# Design review: a nanobody against a DUF3892 domain-containing protein from Bacilli

Target sequence: MIYATGISFKKDDVQNLESIVQIKLESDDNESWKISEEKINGWYKKEDIHRWLTANMEKGFKIKVKLMPYSELIPVKNNEVKYVRAAADNTDKNNLLKLKTYYEK

Starting nanobody, numbered sequentially along the chain: QLQLVESGGGLVQAGGSMRLSCAASGTDIGPLAGWHRQAPGKQRELVAKIIFDTTTYDDSVKGRFTISRDNTKNTVYLQMNSLKVEDTAVYYCAAVANTAEGRAYWGQGTQVTVSS

Computed backbone of the complex, before any changes:
């Protein structure tokens, strides 16, 4: 399984789903989306994650938020802003926003 | 079934350029792809990888090599500039299939020989 474990924002930006810059992804030992020791593990732009989820969710590509209840990320678009949210709800209490917060350099 | 076929290898003078292609068939390439190489008597090593649109390079090739993909052609590329004799190796394309299970697939390799 691929998990979201962290989120980042620009310094001094409003902190909401649309303003997330990058998401930290970590693959567990059971994840088959890997080449030798190379796996989806690191920081990735939300727009890239949005694009790949939009194209591949029907093919079983899944990312889960590593916080109870482990909801899947889904791609969303609002007024030209492409981003992601945990599927459980679309509010400011979204579990994606409860992940550890980091700041862009 | 993802099948990968590398092309574009051959003989090139040091300082020259070469572009490798990795054409995929059977299914689409997933979010994870890369190039590895194996020189005689050495272990296979990662040269470049692309995950979504994020690229990462081995230090020995940074600034000289560029990995890219064209999803409309289901193809991954390696542009190699300022080639050195130590870049001589068999170059292998690898990718995860864009399926529910994923799984890694490897090409057969293409020889790159850099002469002084």
């Amino acid at each position: 399984m691929i998990y979201a474990t962290g989120i980042s924002f620009k310094k001094d930006d409003v902190q909401n789903l649309e303003s997330i810059v990058q998401i930290k992804l970590e693959s567990d030992d059971n994840e088959s989306w890997k080449i030798s020791e190379e796996k989806i593990n690191g920081w990735y732009k939300k727009e890239d994650i949005h694009r790949w989820l939009t194209a591949n969710m029907e093919k079983g590509f899944k990312i889960k938020v590593k916080l109870m209840p482990y909801s899947e990320l889904i791609p969303v678009k609002n007024n030209e802003v492409k981003y992601v949210r945990a599927a459980a709800d679309n509010t400011d209490k979204n579990n994606l926003l409860k992940l550890k917060t980091y700041y862009e350099k | 079934q993802l099948q990968l076929v590398e092309s574009g290898g051959g003989l090139v003078q040091a300082g020259g350029s070469m572009r490798l292609s990795c054409a995929a068939s059977g299914t689409d390439i997933g979010p994870l792809a890369g190039w590895h190489r194996q020189a005689p008597g050495k272990q296979r090593e990662l040269v470049a990888k692309i995950i979504f649109d994020t690229t990462t390079y081995d230090d020995s090739v940074k600034g000289r090599f560029t990995i890219s993909r064209d999803n409309t052609k289901n193809t991954v590329y390696l542009q190699m500039n300022s080639l050195k004799v130590e870049d001589t190796a068999v170059y292998y394309c690898a990718a995860v299939a864009n399926t529910a299970e994923g799984r890694a697939y490897w090409g057969q390799g293409t020889q790159v020989t850099v002469s002084s």

All structures and binding changes described here are computed predictions, not measurements.

## Trial 1: A100->P

The binder's A100, in CDR3, forms a backbone-to-backbone hydrogen bond with target K59. According to the prediction, A100->P makes the binder no better or worse at holding the target, so the starting design remains the reference.

Proline, which has no backbone NH to donate, loses the bond and only grazes target W33, K59 and G60. That bond appears dispensable.

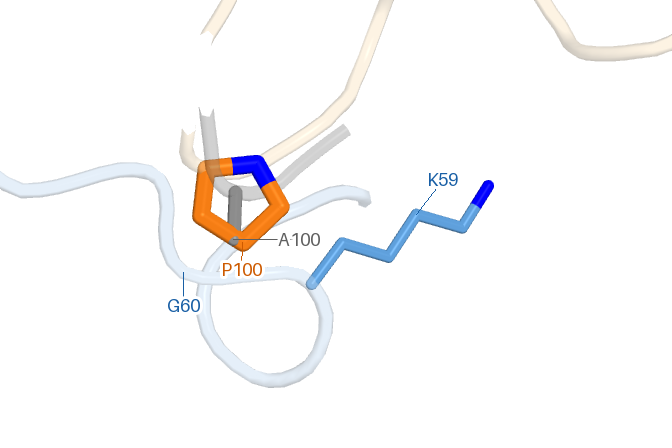
A100->P beside target K59 and G60, with the old side chain in gray, the new one in orange and target residues in blue. Here and below, any dashes link polar atoms that lie close in one sampled model; the discussion ignores those that don't recur across predictions.

## Trial 2: L32->Y

In CDR1, binder L32 rests against target K34, I35 and K39. L32->Y is a predicted loss for binding and is not kept.

Tyrosine contacts target K34, I35, E38 and I40 and hydrogen-bonds to the E38 backbone. However, binder L46 loses target E38, and binder F52 loses target I40. The larger ring probably makes its contacts at its neighbours' expense.

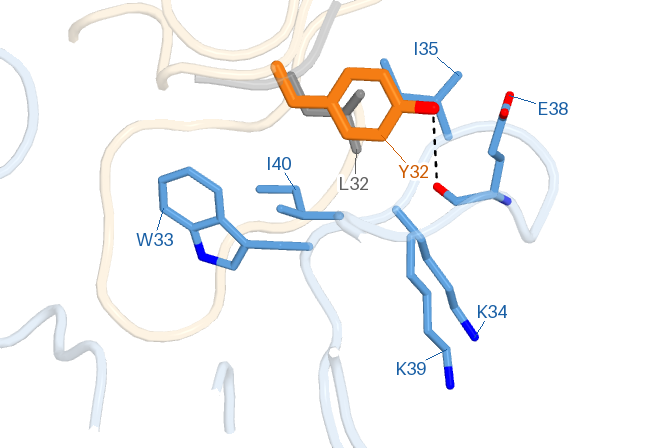
L32->Y among target W33, K34, I35, E38, K39 and I40.

## Trial 3: A33->V + G102->R

Binder A33 in CDR1 lightly touches target I35, while G102 in CDR3 brushes target S32 and W33. With both substitutions, modelled binding worsens, and the reference stands.

V33 remains marginal. R102 lies against target S32 and W33 and hydrogen-bonds to the G60 backbone, but binder D28 and A100 lose their bonds to target K59, and binder P31 loses target F61. Arginine may unsettle the loops, although neither substitution is tested alone.

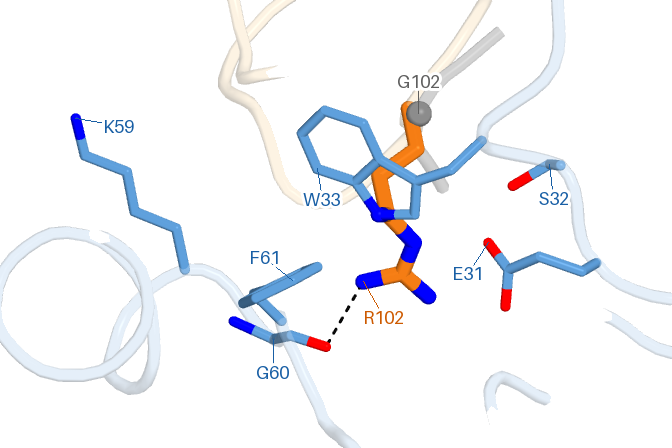
G102->R near target S32, W33, K59, G60 and F61.

## Trial 4: A95->I

Binder A95, in CDR3, makes only glancing contact with target I35. With A95->I, the complex is predicted to hold about as before, and the reference is unchanged.

Isoleucine engages the target no further. Other contacts rearrange: binder L32 gains target I40, for example, while binder D28 loses its salt bridge to target K59. The gains and losses may cancel.

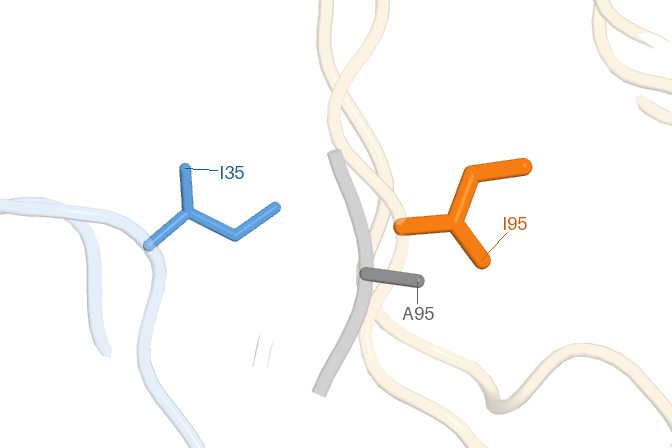
A95->I beside target I35.

## Trial 5: A104->V

Binder A104, late in CDR3, sits against target I35. If A104->V goes ahead, the reference is expected to be the better binder, so alanine stays.

Valine still meets target I35, but binder F52 loses target I40 and binder A100 loses its bond to target K59. A branched side chain may need more room than this position offers.

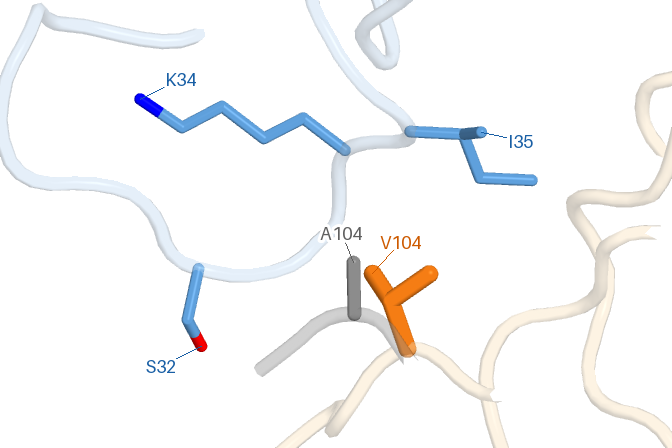
A104->V with target S32, K34 and I35.

## Trial 6: A97->L

Binder A97 in CDR3 scarcely reaches target W33. The prediction has A97->L holding the target about as well as the reference, and it is not adopted.

Leucine is equally peripheral, which probably explains the tolerance. Binder N98 gains contact with target K59 and a hydrogen bond to the A55 backbone, while binder D28 loses its salt bridge.

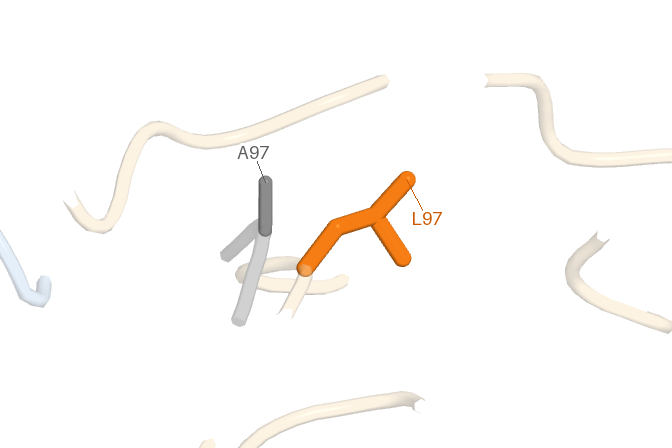
A97->L, with no target residue close enough to be drawn.

## Trial 7: N98->A

Binder N98, in CDR3, lies against target N56 and hydrogen-bonds to it. N98->A is a predicted gain for binding and becomes the reference.

Alanine gives up the bond and only skims target W33, N56 and K59, so the contacts do not explain the gain. One possibility is that asparagine's bond does not repay the cost of stripping water from its amide.

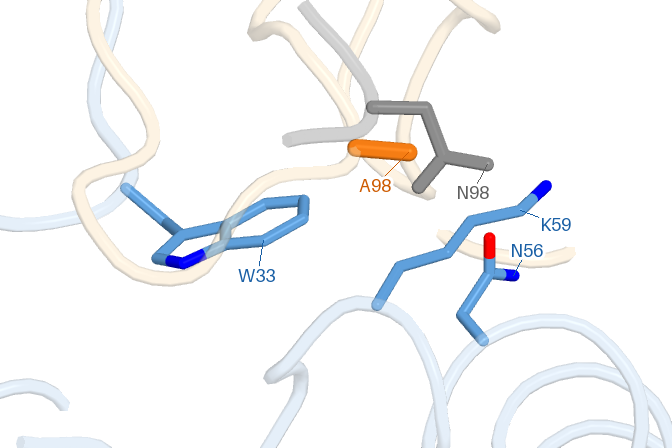
N98->A near target W33, N56 and K59.

## Trial 8: P31->M

Binder P31 in CDR1 nestles against the target's aromatic W33, W52 and F61. With P31->M, computed binding worsens, and proline is retained.

Methionine keeps those partners and adds target I40. Binder F52, however, trades target I40 and F61 for D48 and I49, and binder N71 loses target W52. The longer side chain seems to compete with F52 for space, and the loop may also miss proline's rigidity.

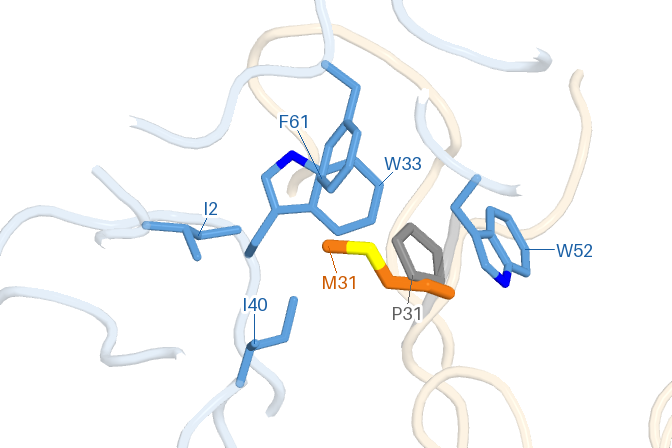
P31->M among target I2, W33, I40, W52 and F61.

## Trial 9: A94->F + A104->D

Binder A94 and A104, at opposite ends of CDR3, both contact target I35. Owing to this pair of substitutions, the modelled complex weakens greatly, and neither is kept.

Both new residues still touch target I35, and F94 also reaches target E38. Binder L32 loses target I35, and binder K49 no longer rests against target E38. Crowding by the ring and a charge placed against a hydrophobic side chain are both plausible causes, which this trial cannot separate.

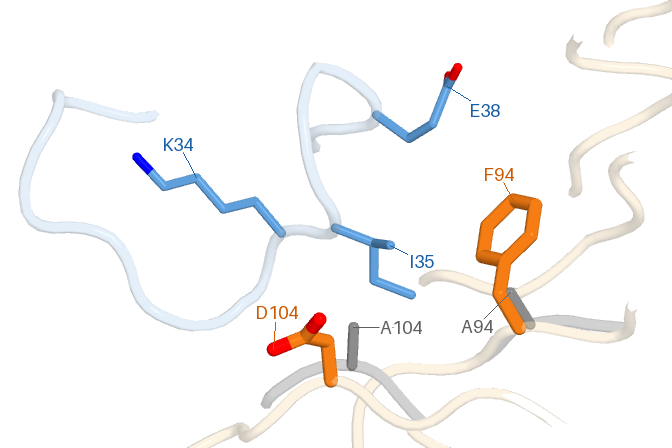
A94->F + A104->D around target K34, I35 and E38.

## Trial 10: T54->S

Binder T54 in CDR2 leans on target Y44. With T54->S in place, the reference is roughly matched in predicted binding and is not replaced.

Serine preserves the contact, suggesting that threonine's methyl group contributes little.

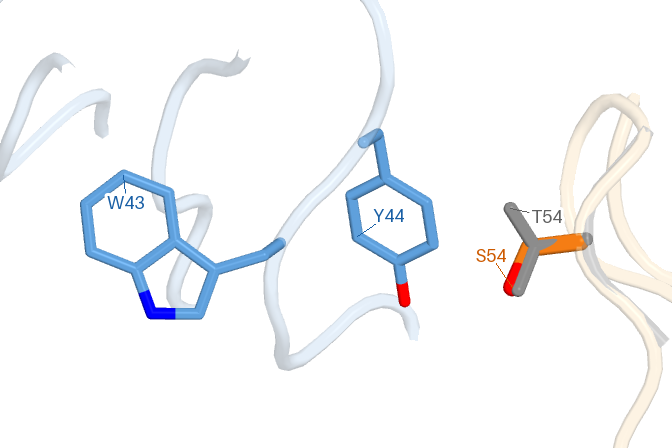
T54->S beside target W43 and Y44.

## Trial 11: A95->V + E101->G

In the reference's CDR3, A95 grazes target I35 and E101 grazes target S32. According to the prediction, A95->V + E101->G makes the binder better at holding the target. Both join N98->A in the reference.

V95 still hardly meets the target, whereas G101 forms a backbone hydrogen bond to target S32, as E101 does in the starting design. Glycine's flexibility may help the loop settle, but valine could also contribute, so the credit belongs to the pair.

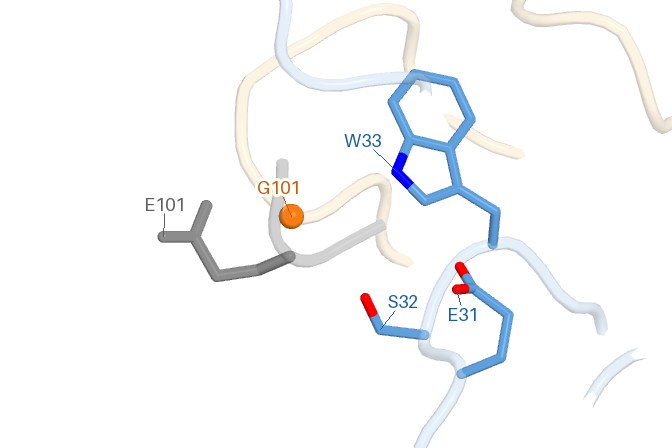
E101->G near target E31, S32 and W33.

## Trial 12: T99->I

Binder T99 in CDR3 has only faint contact with target W33 and K59. T99->I is binding-neutral in the prediction and is not carried forward.

Isoleucine brushes the same residues. Extra hydrophobic surface probably earns little where the target does not bury it.

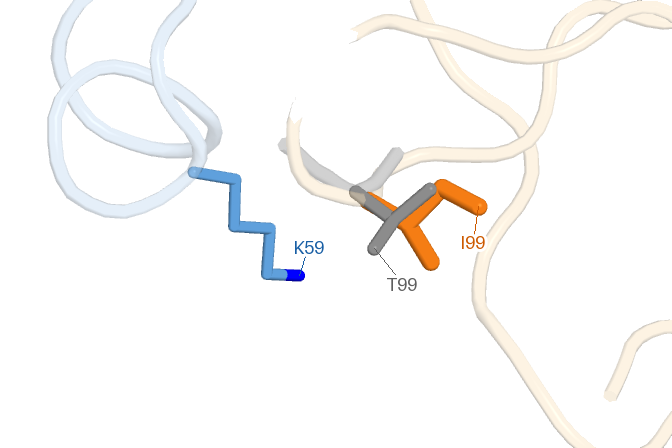
T99->I beside target K59.

## Trial 13: D53->E

Binder D53 in CDR2 forms a salt bridge with target R51 but also lies against target D48, bringing like charges close. With D53->E, predicted binding improves, and the substitution enters the reference.

Glutamate keeps the salt bridge and the contact with target D48, and adds a hydrogen bond to target W52. Its extra methylene likely carries the carboxylate clear of the repulsion and within reach of the indole NH.

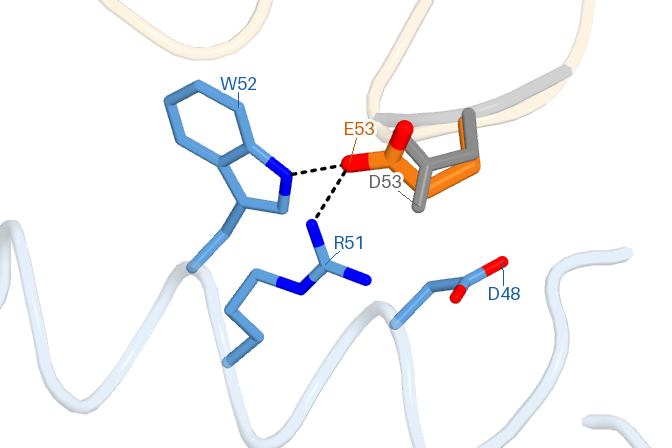
D53->E with target D48, R51 and W52.

## Trial 14: E53->V + V96->M

Binder E53 engages target D48, R51 and W52, while V96 in CDR3 sits against target W33, K34 and I35. Owing to these substitutions, the complex is predicted to weaken sharply, and the reference stands.

The binder shifts on the target. V53 touches target D48 but cannot make the polar bonds, and M96 now contacts target I2, W33 and I40. Binder P31 loses target W33, and binder F52 loses target I40. The lost charge, the longer side chain or both could be responsible.

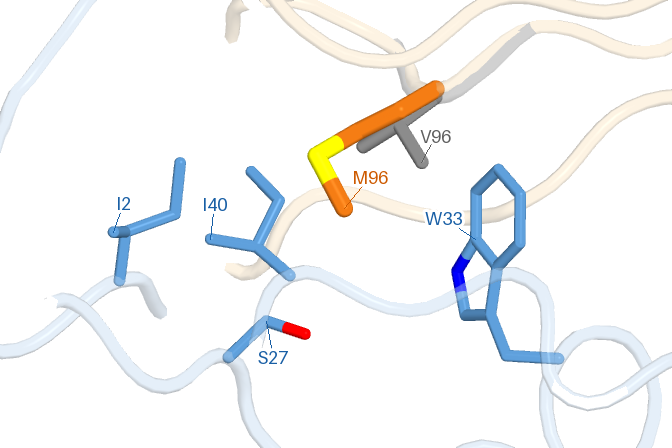
V96->M near target I2, S27, W33 and I40, with the old binder laid onto the new pose.

## Trial 15: L32->Q

Binder L32 now contacts target K34, K39 and I40. If L32->Q goes ahead, the reference is expected to be by far the better binder, so leucine stays.

Glutamine touches target I35 and hydrogen-bonds to the E38 backbone. Binder K49 and F52 lose their packing against target E38 and I40, respectively, and binder E53 loses its bond to target W52. As with tyrosine, a new hydrogen bond apparently cannot replace leucine's nonpolar fit.

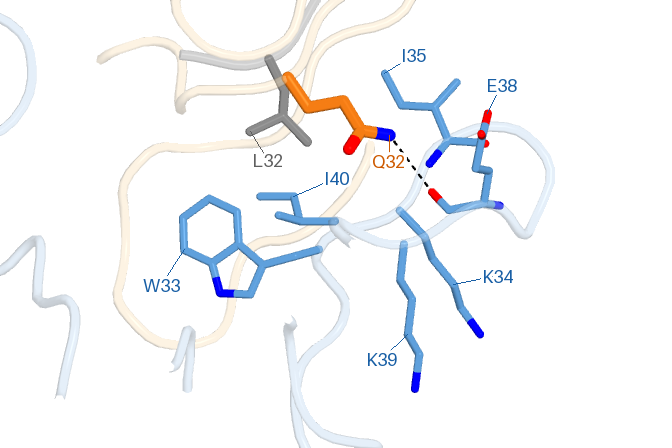
L32->Q among target W33, K34, I35, E38, K39 and I40.

## Trial 16: P31->L + A98->F

Binder P31 meets target W33, W52 and F61, while binder A98 skims target W33, N56 and K59. The prediction makes this variant much worse at holding the target, and it is set aside.

F98 lies against target W33, W52, N56 and K59, and L31 exchanges target W33 for I40. Binder L32 and F52 both lose target I40. The displacement of F52 resembles that with P31->M and suggests crowding, though phenylalanine may share the blame.

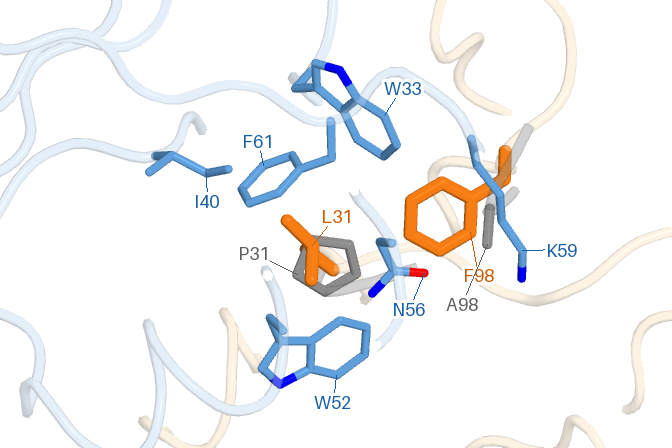
P31->L + A98->F among target W33, I40, W52, N56, K59 and F61.

## Trial 17: I51->F

Binder I51 in CDR2 rests on target I40 and Y44. I51->F is a loss for computed binding and is not kept.

The ring retains both partners and reaches target I2. Binder H36 gains contact with target I35, but binder L46 and K49 no longer lie against target E38. The added bulk seems to redistribute contacts unfavourably.

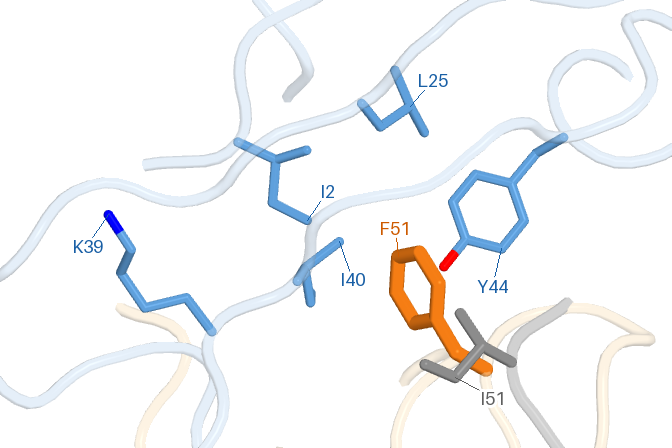
I51->F near target I2, L25, K39, I40 and Y44.

## Trial 18: G30->E

Binder G30 in CDR1 only brushes target W33 and W52. With G30->E, predicted binding worsens greatly, and glycine stays.

Glutamate forms a salt bridge with target R51. Binder E53 gains one with target K45 but comes close to the like charge of target D48, while binder P31 and F52 lose target F61 and L25, respectively. The new acid may compete with E53, or the loop may need glycine's backbone freedom.

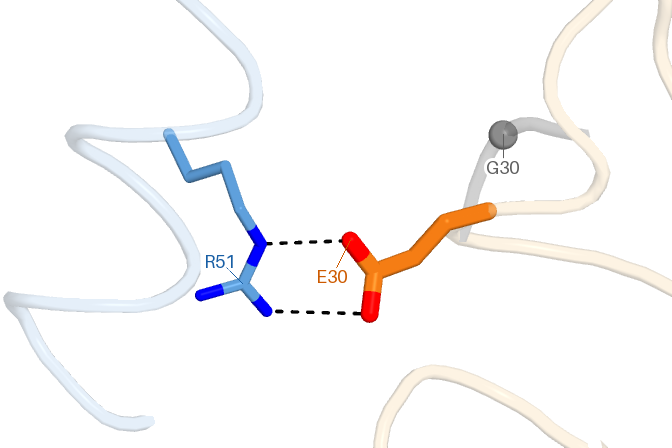
G30->E beside target R51, with the old binder laid onto the new pose.

## The final design

The best design carries A95->V + N98->A + E101->G + D53->E. It is predicted to bind far better than the starting design, and its interface is modelled with confidence.

Final sequence: QLQLVESGGGLVQAGGSMRLSCAASGTDIGPLAGWHRQAPGKQRELVAKIIFETTTYDDSVKGRFTISRDNTKNTVYLQMNSLKVEDTAVYYCAVVAATAGGRAYWGQGTQVTVSS

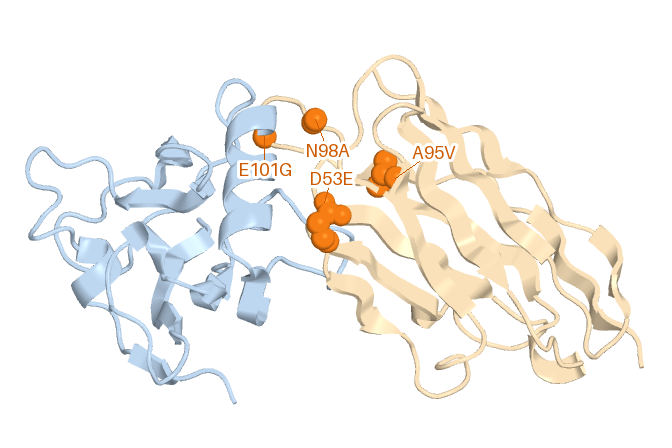
The whole final complex, with the target in pale blue, the binder in pale orange and side chains that differ from the start as orange spheres.

## What this target wants from a binder

The predictions favour a closely fitted hydrophobic core. Binder P31 and F52 cover the target's aromatic patch of W33, W52 and F61, while binder L32, I51 and F52 gather around target I40. F52 itself is never substituted, but every variant that loses its contact with target I40 is predicted to bind worse. Target I35 is held by binder A94, V96, A104 and W106, with alanine preferred to valine at 104.

Among polar contacts, the predictions favour glutamate at binder position 53, long enough to engage target R51 and W52 while apparently easing repulsion from D48. Binder K49 pairs with target E38, though no alternative is tested. In CDR3 they favour alanine at 98 and the combination of V95 and G101, while the substitutions tried at binder positions 54, 97, 99 and 100 change little.

The predictions argue against added bulk at binder positions 31, 51 and 104, tyrosine or glutamine at 32, and glutamate at 30. On this surface, a new contact is unlikely to improve predicted binding if it displaces the existing core.